Editing an antibody Fv against a Bacteroidia Smr/MutS family protein

The target, an Smr/MutS family protein from a Bacteroidia bacterium (possibly one domain of it): MGKLKLDLHDIYNNTKAIDKALEEIFEEAVEKKIKEVEIIPGKGSGQLRKKVHRFLQKPHIRPLYHRIVNDAKNHGRLFVYFKFK

The starting Fv: VH: QVQLQQSGPELVRPGASVKISCKASGYTFTGYLMNWVKQRPGQGLEWIGWIFPGTGETKYNEKFKGKATLTVDKSSSTAFMQLSSLTSEDSAVYFCATFFFRRKAYWGQGTTVTVSS VL: DIVMTQAAFSNPVTLGTSASISCRSSKSVVDSDGNTYLYWYLQRPGQSPQLLIYRVSNRASGVPDRFSGSGSGTDFALRISRVEAEDVGVYYCGQGLQLPLTFGTGTKLELK

Structure prediction before any mutation:
């Protein structure tokens, strides 16, 4: 199916914009049956990564994916692998 | 266009069961939670539970455990709610509803269930 | 359970004037993620509820800008500027923070 990328570094200090961006990319992934989403937290590192992980654990998000891969060496990138065929 | 089309009104006797359907179209059925909500006059809206159609996983309001059973048929994009051991307290309008990451919401037209002796 | 409290009626309003509807939660609806999971719905006569406002102050798609939401913690309000005839109905607040999801009992908006 496809891949999507979400780079959060330009909005790292805007909680409302971050939430909207995460919701929008996941809605797009569901509708287009995307297999992989890459999330780049950017600056502000630890707190933004925690926010992204908290989003991923929400009850309406968690059933969508089967695997998360964390690449700490490459700007703390997160790869989310969806269950879509 | 997203649409949730519910089955028609039900008139039933106490002690019986009823099964309400909610047919979804216009979106990816398996990717969003399907909620069920009860509405009685003067009681407002009560959340019954949700089902995730992709896996069949459910969550119920404790008040409705044993009363409501949520299922889906993925091949027909249809969600179901069965109400068992009906009493007059179950007379209500029942809605299915889906919330797209809580920024958009679509509701079925409602199904009236009337339990009469 | 988080109890959502609303008055059953708003003061009747004249077309073109403003209205305000209050909602109070028995517990904070602020999550550790910083979001406040407070929602407003309108149910017009004979219709299903429709989402107006999500997370306190964000208008849902297609909702006119004369609807605005505000509040924090446990106290919330929906404001309707320039009330129109189509705004008549019952307004529900609801919380999405914890299960069971809960709604207020509704506030009926009436025209004079």
């Amino acid at each position: 199916m496809g891949k999507l990328k979400l780079d959060l570094h330009d909005i790292y200090n805007n909680t409302k914009a971050i939430d909207k961006a995460l919701e929008e990319i996941f809605e797009e992934a569901v509708e287009k049956k995307i297999k992989e989403v890459e999330i780049i937290p950017g600056k502000g590192s630890g707190q933004l990564r925690k926010k992204v992980h908290r989003f991923l654990q929400k009850p309406h998000i968690r059933p969508l994916y089967h695997r998360i891969v964390n690449d700490a060496k490459n700007h703390g990138r997160l790869f989310v692998y969806f269950k879509f065929k | 266009q997203v649409q949730l089309q519910q089955s028609g009104p039900e008139l039933v006797r106490p002690g019986a069961s009823v099964k309400i359907s909610c047919k979804a179209s216009g979106y990816t059925f398996t990717g969003y939670l399907m909620n069920w909500v009860k509405q009685r006059p003067g009681q407002g809206l009560e959340w019954i539970g949700w089902i995730f159609p992709g896996t069949g996983e459910t969550k119920y309001n404790e008040k409705f455990k044993g009363k409501a059973t949520l299922t889906v048929d993925k091949s027909s994009s249809t969600a179901f709610m069965q109400l068992s051991s009906l009493t007059s307290e179950d007379s209500a309008v029942y809605f299915c509803a889906t919330f797209f990451f809580r920024r958009k919401a679509y509701w079925g037209q409602g199904t009236t269930v009337t339990v009469s002796s | 359970d988080i109890v959502m409290t609303q008055a059953a009626f708003s003061n009747p309003v004249t077309l073109g004037t403003s209205a305000s509807i209050s909602c109070r939660s028995s517990k904070s609806v602020v999550d550790s993620d910083g979001n406040t999971y407070l929602y407003w719905y309108l149910q017009r006569p004979g219709q299903s509820p429709q989402l107006l406002i999500y997370r306190v102050s964000n208008r849902a798609s297609g909702v006119p800008d004369r609807f605005s939401g505000s509040g924090s913690g446990t106290d919330f309000a929906l404001r309707i500027s320039r009330v129109e005839a189509e705004d008549v109905g019952v307004y529900y607040c609801g919380q999405g923070l914890q299960l069971p999801l809960t709604f207020g009992t509704g506030t009926k908006l009436e025209l004079k």

Numbering is sequential along each chain. Binder residues carry the label VH or VL, and unlabelled residues belong to the target. All structures and binding effects here were computed rather than measured, and may be mistaken.

The site combined an acidic helical face (Asp19, Glu23, Glu27, Glu31), nonpolar side chains (Phe26, Val30, Ile61, Pro63, Leu64) and a loop bearing Lys58, Pro59 and His60. In the starting model, CDR-H3 lay against the acidic helix, CDR-H1 and CDR-H2 covered Val30, His60 and Pro63, and VL made polar contacts, notably with Lys58.

1. VH p.Leu33Gln + VL p.Ser32Asp + VL p.Asn35Ser left predicted affinity about the same, so the starting design remained the incumbent. VH Gln33 rested against His60 as leucine had, and VL position 32 still only grazed Arg54. The shorter VL Ser35 lost the hydrogen bond to Asp19, while VH Arg102 gained packing with His60. Small gains and losses may have cancelled.

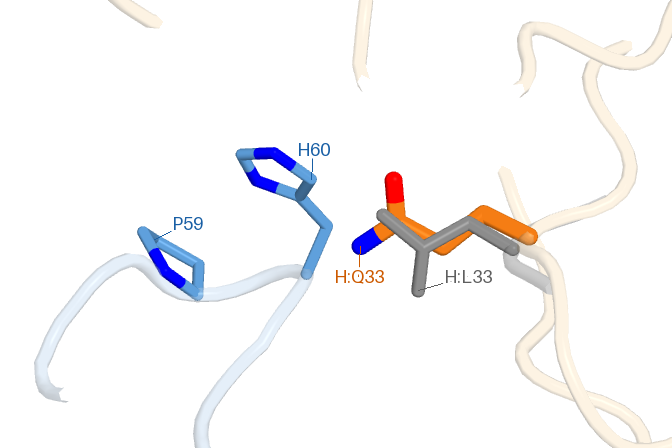
VH p.Leu33Gln beside Pro59 and His60, with the old side chain gray, the new one orange and target residues blue. Here and below, any dashes link polar atoms that lie close in one sampled model; the text goes by what most predictions agree on, which may be fewer bonds.

2. VH p.Arg102Gly came out ahead in the prediction and became the incumbent. This CDR-H3 arginine had only brushed His60, and glycine made no steady contact, so the contacts did not explain the gain. Glycine may have let the loop settle more comfortably.

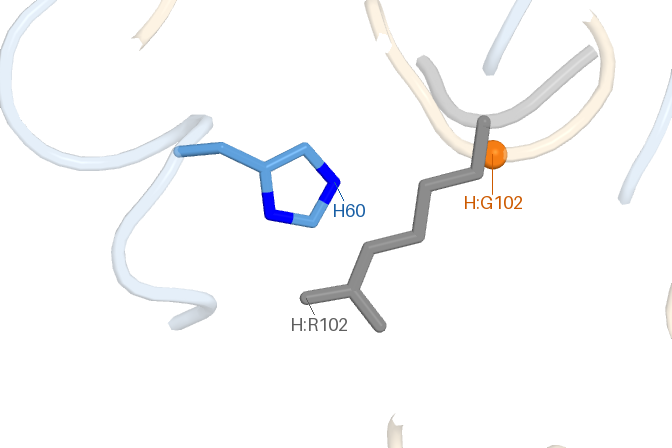
VH p.Arg102Gly near His60.

3. VH p.Phe101Leu underperformed badly in silico. The CDR-H3 phenylalanine had nestled among Glu23, Phe26, Glu27, His60, Ile61 and Leu64. Leucine kept most of this packing and added a backbone hydrogen bond to His60, but fell short of Leu64, and VH Lys104 lost its salt bridge to Glu27. In this version of the loop, the losses apparently outweighed the new bond.

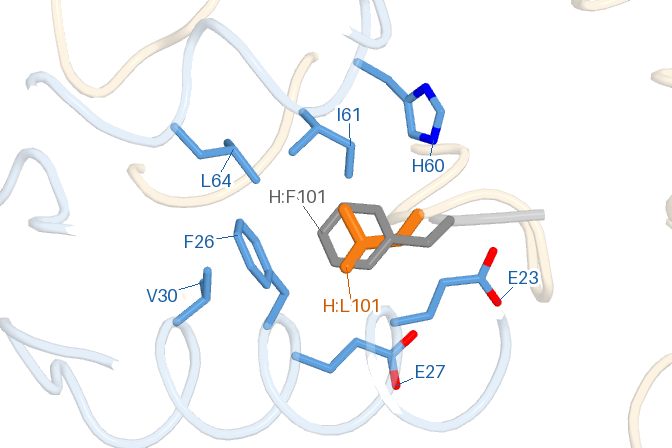
VH p.Phe101Leu among Glu23, Phe26, Glu27, His60, Ile61 and Leu64.

4. With VH p.Leu33Trp, predicted affinity increased, and the edit was carried forward. Leucine at this CDR-H1 position had touched only His60. Tryptophan spanned His60 and Pro63 and hydrogen-bonded to the backbone of Pro59, while VH Trp50 gained packing against Pro59. The indole probably suited this spot by offering both a broad surface and a hydrogen-bond donor.

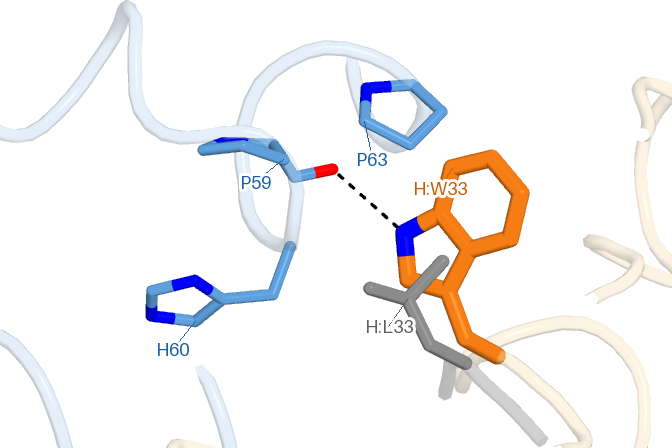
VH p.Leu33Trp with Pro59, His60 and Pro63.

5. VH p.Phe101Pro was expected to be a weaker binder than the incumbent. Proline retained only the His60 contact, and both VH Arg103 and VL Arg55 lost salt bridges to Glu23. Its small ring, which also constrains the backbone, probably could not reach across to the helix.

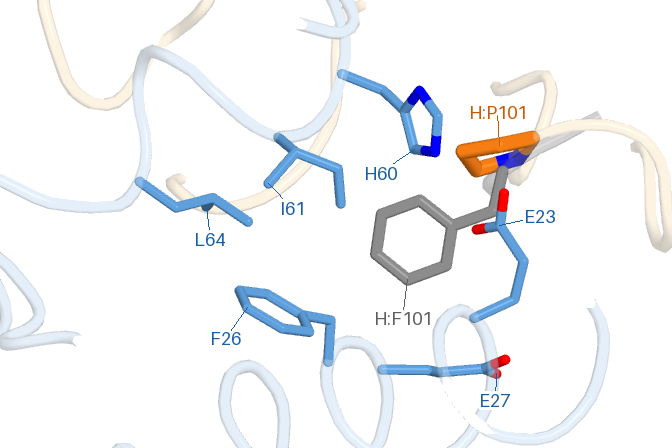
VH p.Phe101Pro with Glu23, Phe26, Glu27 and His60.

6. VH p.Thr30Ser + VH p.Gly31Leu + VL p.Tyr37Leu came out far behind in the prediction. Previously, VH Thr30 had grazed Phe84, VH Gly31 had skimmed Val30 and Leu64, and VL Tyr37 had hydrogen-bonded to Lys58. The variant could not be placed reliably on the target. Crowding in CDR-H1 and loss of the tyrosine hydroxyl were both plausible causes, but neither was isolated.

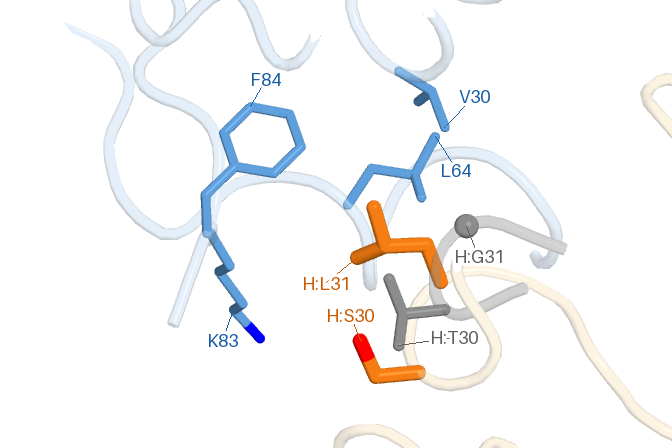
VH p.Thr30Ser + VH p.Gly31Leu near Val30, Leu64, Lys83 and Phe84.

7. Predicted affinity decreased sharply with VH p.Phe101Glu. Of the ring's packing partners, only Glu23 and His60 remained, and the new carboxylate lay close to that of Glu23. Salt bridges from VH Arg103 to Glu23 and from VL Asp31 to Lys58 disappeared. Charge repulsion likely compounded the loss of nonpolar contact.

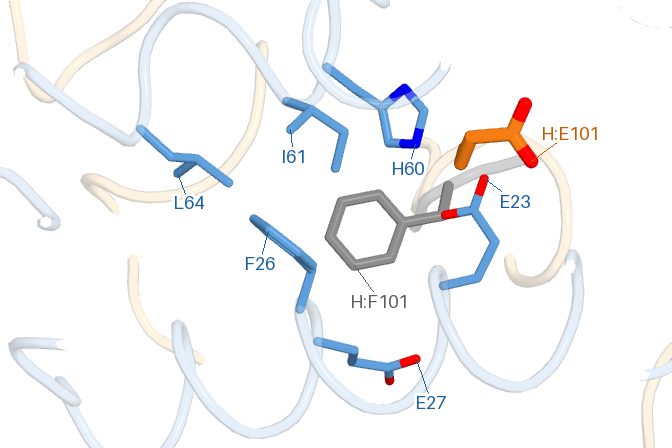
VH p.Phe101Glu among Glu23, Phe26, Glu27 and His60.

8. VL p.Ser32His performed about as well as the incumbent in silico and was not kept. The CDR-L1 serine had hydrogen-bonded to Arg54 in the incumbent's model, whereas histidine made only glancing contact. That bond therefore seemed to contribute little.

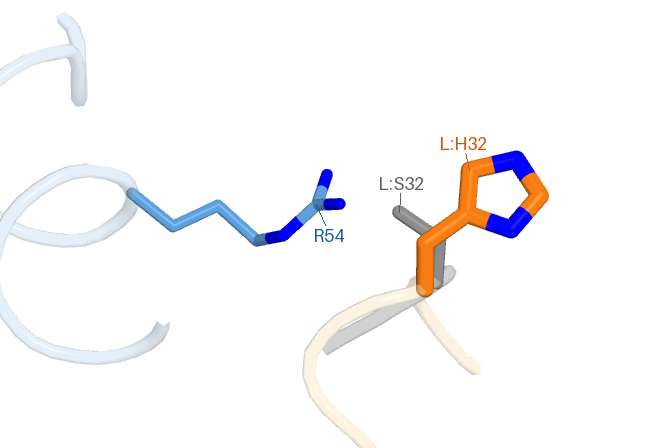
VL p.Ser32His beside Arg54.

9. VH p.Phe52Leu + VH p.Phe100Tyr + VL p.Asp31Arg was expected to be a much weaker binder. In the incumbent, VH Phe52 covered Pro63 and Leu64, VH Phe100 lightly touched Glu27 and Glu31, and VL Asp31 formed a salt bridge with Lys58. No dependable binding arrangement emerged for the variant. Reversing the charge opposite Lys58 was a reasonable suspect, though the edits could not be judged separately.

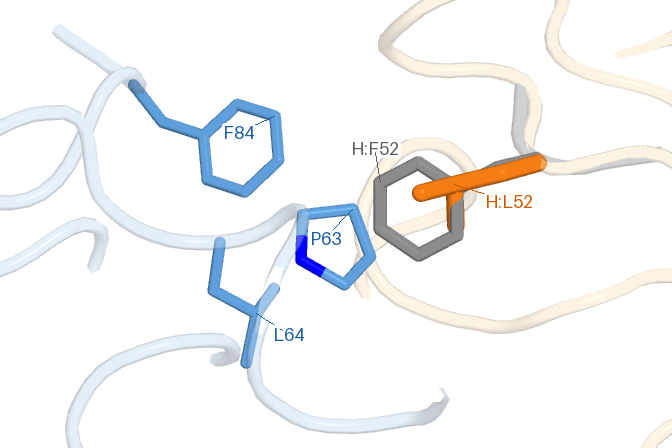
VH p.Phe52Leu, laid onto the earlier design's pose, with Pro63, Leu64 and Phe84.

10. VH p.Thr30Ile + VH p.Phe101His + VH p.Lys104Ser underperformed in silico. VH Ile30 gained packing against Phe84, and VH His101 hydrogen-bonded to Glu23 but gave up Ile61 and Leu64. VH Ser104 could not replace the lysine's salt bridge to Glu27, and the bridges from VH Arg103 and VL Arg55 to Glu23 also vanished. The new contacts apparently did not make up for the lost packing and charge pairing.

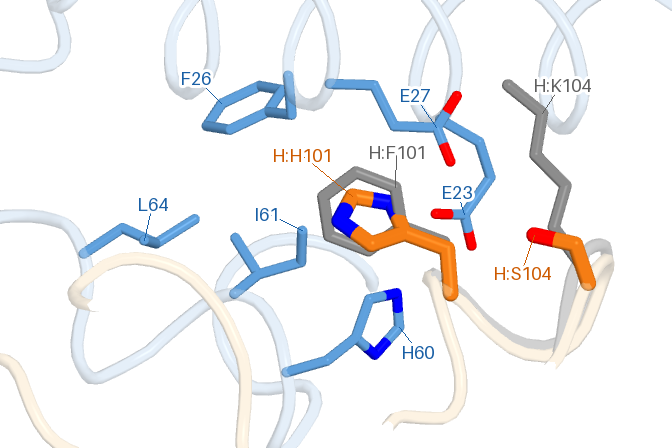
VH p.Phe101His + VH p.Lys104Ser with Glu23, Glu27, Ile61 and Leu64.

11. VH p.Gly31Thr caused a large decrease in predicted affinity. Threonine pressed against Val30, Leu64 and Phe84, where glycine had made hardly any contact, and VL Asp31 gained a salt bridge to Arg54. However, VH Thr28 lost its packing against Val30 and its hydrogen bonds to Val30 and Glu31. A side chain here seemed to dislodge the neighboring part of CDR-H1, so more local contact did not mean a better fit.

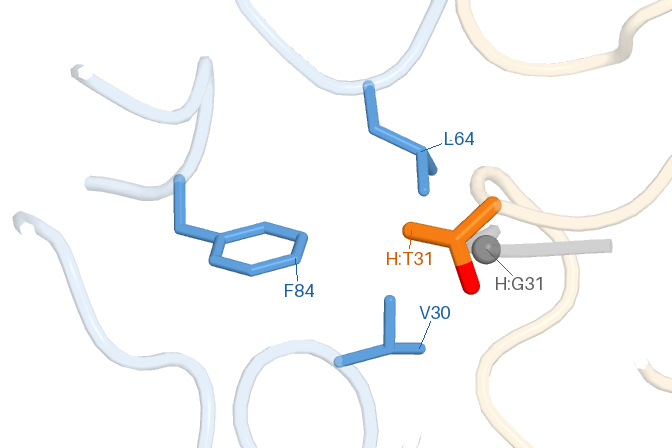
VH p.Gly31Thr near Val30, Leu64 and Phe84.

12. VH p.Tyr27Phe came out level in the prediction, and the incumbent stayed. Either ring at this CDR-H1 position merely brushed Glu31, suggesting that the hydroxyl did little at the interface.

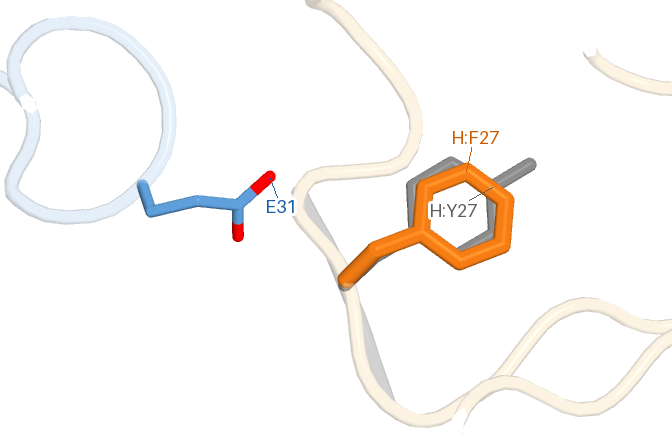
VH p.Tyr27Phe beside Glu31.

13. With VH p.Phe100Asp, predicted affinity decreased. The CDR-H3 phenylalanine had sat at the edge of Glu27 and Glu31, and aspartate found no lasting partner. VH Trp33 lost its packing with His60, while VH Phe101 and VH Arg103 lost their packing and salt bridge, respectively, with Glu23. Repulsion from the acidic helix may have shifted the binder.

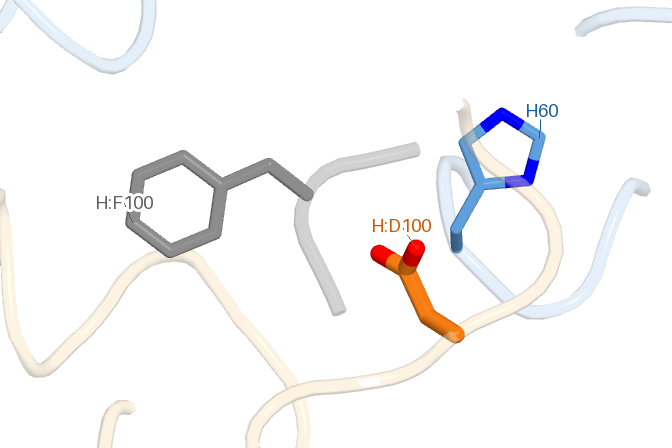
VH p.Phe100Asp, with the old binder laid onto the new pose and His60 drawn.

14. VL p.Asn58Tyr made no clear difference in silico and was set aside. The CDR-L2 asparagine had scarcely reached Lys16 in the incumbent, whereas tyrosine lay against it and formed a hydrogen bond. Contacts with a flexible, probably exposed lysine may have been worth little.

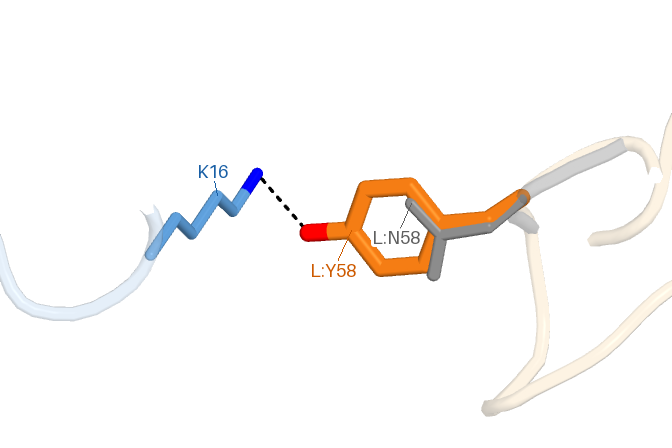
VL p.Asn58Tyr beside Lys16.

15. VH p.Phe100Lys + VH p.Phe101Leu + VH p.Arg103Ser outperformed the incumbent in silico and replaced it. VH Lys100 lay along Glu27 and formed salt bridges with Glu27 and Glu31, which phenylalanine had only grazed. VH Leu101 made the same contacts as in design 3. VH Ser103 traded the arginine's bridges to Glu23, Glu24 and Glu27 for a hydrogen bond to Glu23, and VH Phe52 lost contact with Leu64. Since the leucine edit alone had fared badly, its effect evidently depended on its neighbors. The new charge pairing was a plausible source of the gain, but no design isolated it.

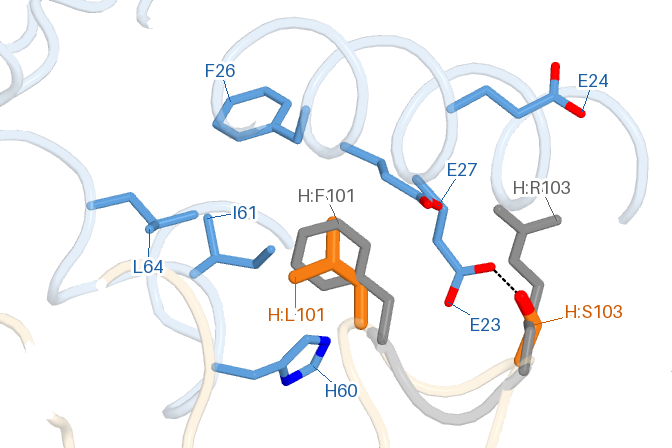
VH p.Phe101Leu + VH p.Arg103Ser with Glu23, Glu24, Phe26, Glu27 and His60.

16. Predicted affinity was essentially unchanged by VL p.Ser57Asn, which was not retained. Asparagine turned the serine's faint contact with Lys16 into a hydrogen bond. As in design 14, closer contact between CDR-L2 and this lysine brought no evident benefit.

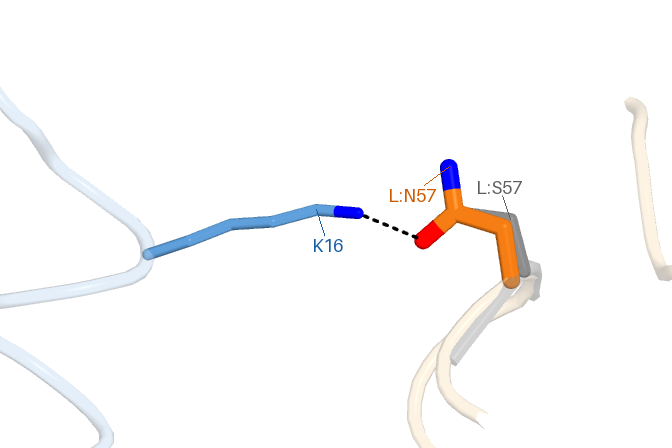
VL p.Ser57Asn near Lys16.

17. VH p.Phe52Met came out behind in the prediction. Methionine at this CDR-H2 position still rested on Pro63, but VH Tyr32 lost its packing against Glu31. A flat, rigid ring may have seated the binder on the proline better than a flexible chain did.

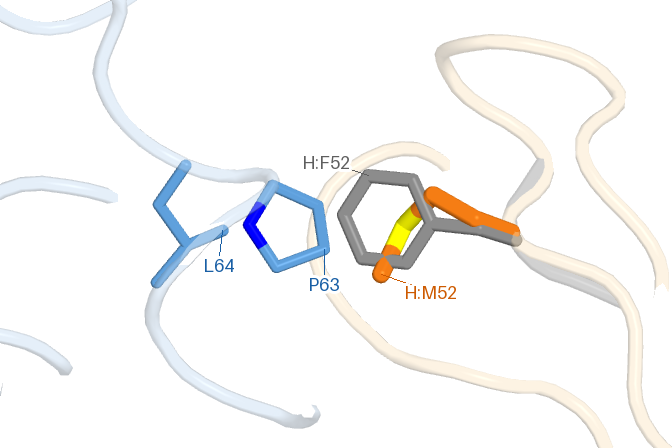
VH p.Phe52Met with Pro63 and Leu64.

Design 15 was the best overall and was expected to be a much stronger binder than the starting Fv. It carried VH p.Leu33Trp + VH p.Phe100Lys + VH p.Phe101Leu + VH p.Arg102Gly + VH p.Arg103Ser, with VL unchanged, and its interface was modelled with confidence.

The final sequence: VH: QVQLQQSGPELVRPGASVKISCKASGYTFTGYWMNWVKQRPGQGLEWIGWIFPGTGETKYNEKFKGKATLTVDKSSSTAFMQLSSLTSEDSAVYFCATFKLGSKAYWGQGTTVTVSS VL: DIVMTQAAFSNPVTLGTSASISCRSSKSVVDSDGNTYLYWYLQRPGQSPQLLIYRVSNRASGVPDRFSGSGSGTDFALRISRVEAEDVGVYYCGQGLQLPLTFGTGTKLELK

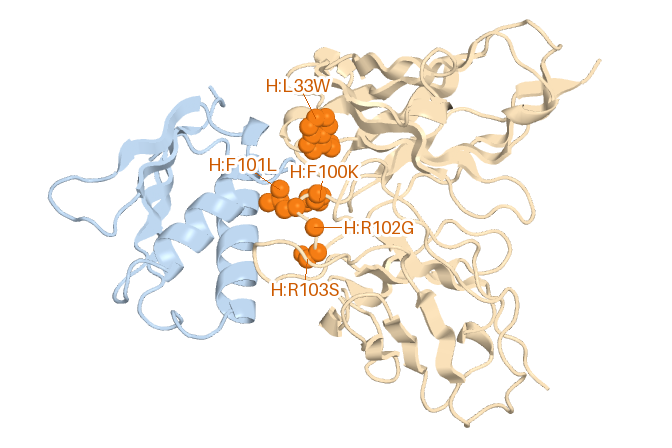
The final complex, with the target pale blue, the binder pale orange and side chains that differ from the start as orange spheres.

Against this target, the predictions favored a CDR-H3 that combined nonpolar packing with positive charge. VH position 101 called for a sizeable hydrophobic side chain reaching Phe26 and Ile61: phenylalanine, or leucine when accompanied by VH Lys100 and VH Ser103. Lysines at VH positions 100 and 104 paired with the acidic helix, and glycine was preferred to arginine at VH position 102. Around Pro59, His60 and Pro63, the aromatic VH Trp33 and VH Phe52 did best. The final model also kept VH Thr28 and VH Tyr32 on Val30 and Glu31, VL Arg55 on Glu23, and VL Asp31, VL Asp33 and VL Tyr37 around Lys58.

The predictions disfavored acidic residues at VH positions 100 and 101, proline at VH position 101, and added bulk at VH Gly31. Extra contacts with Lys16 offered no computed advantage.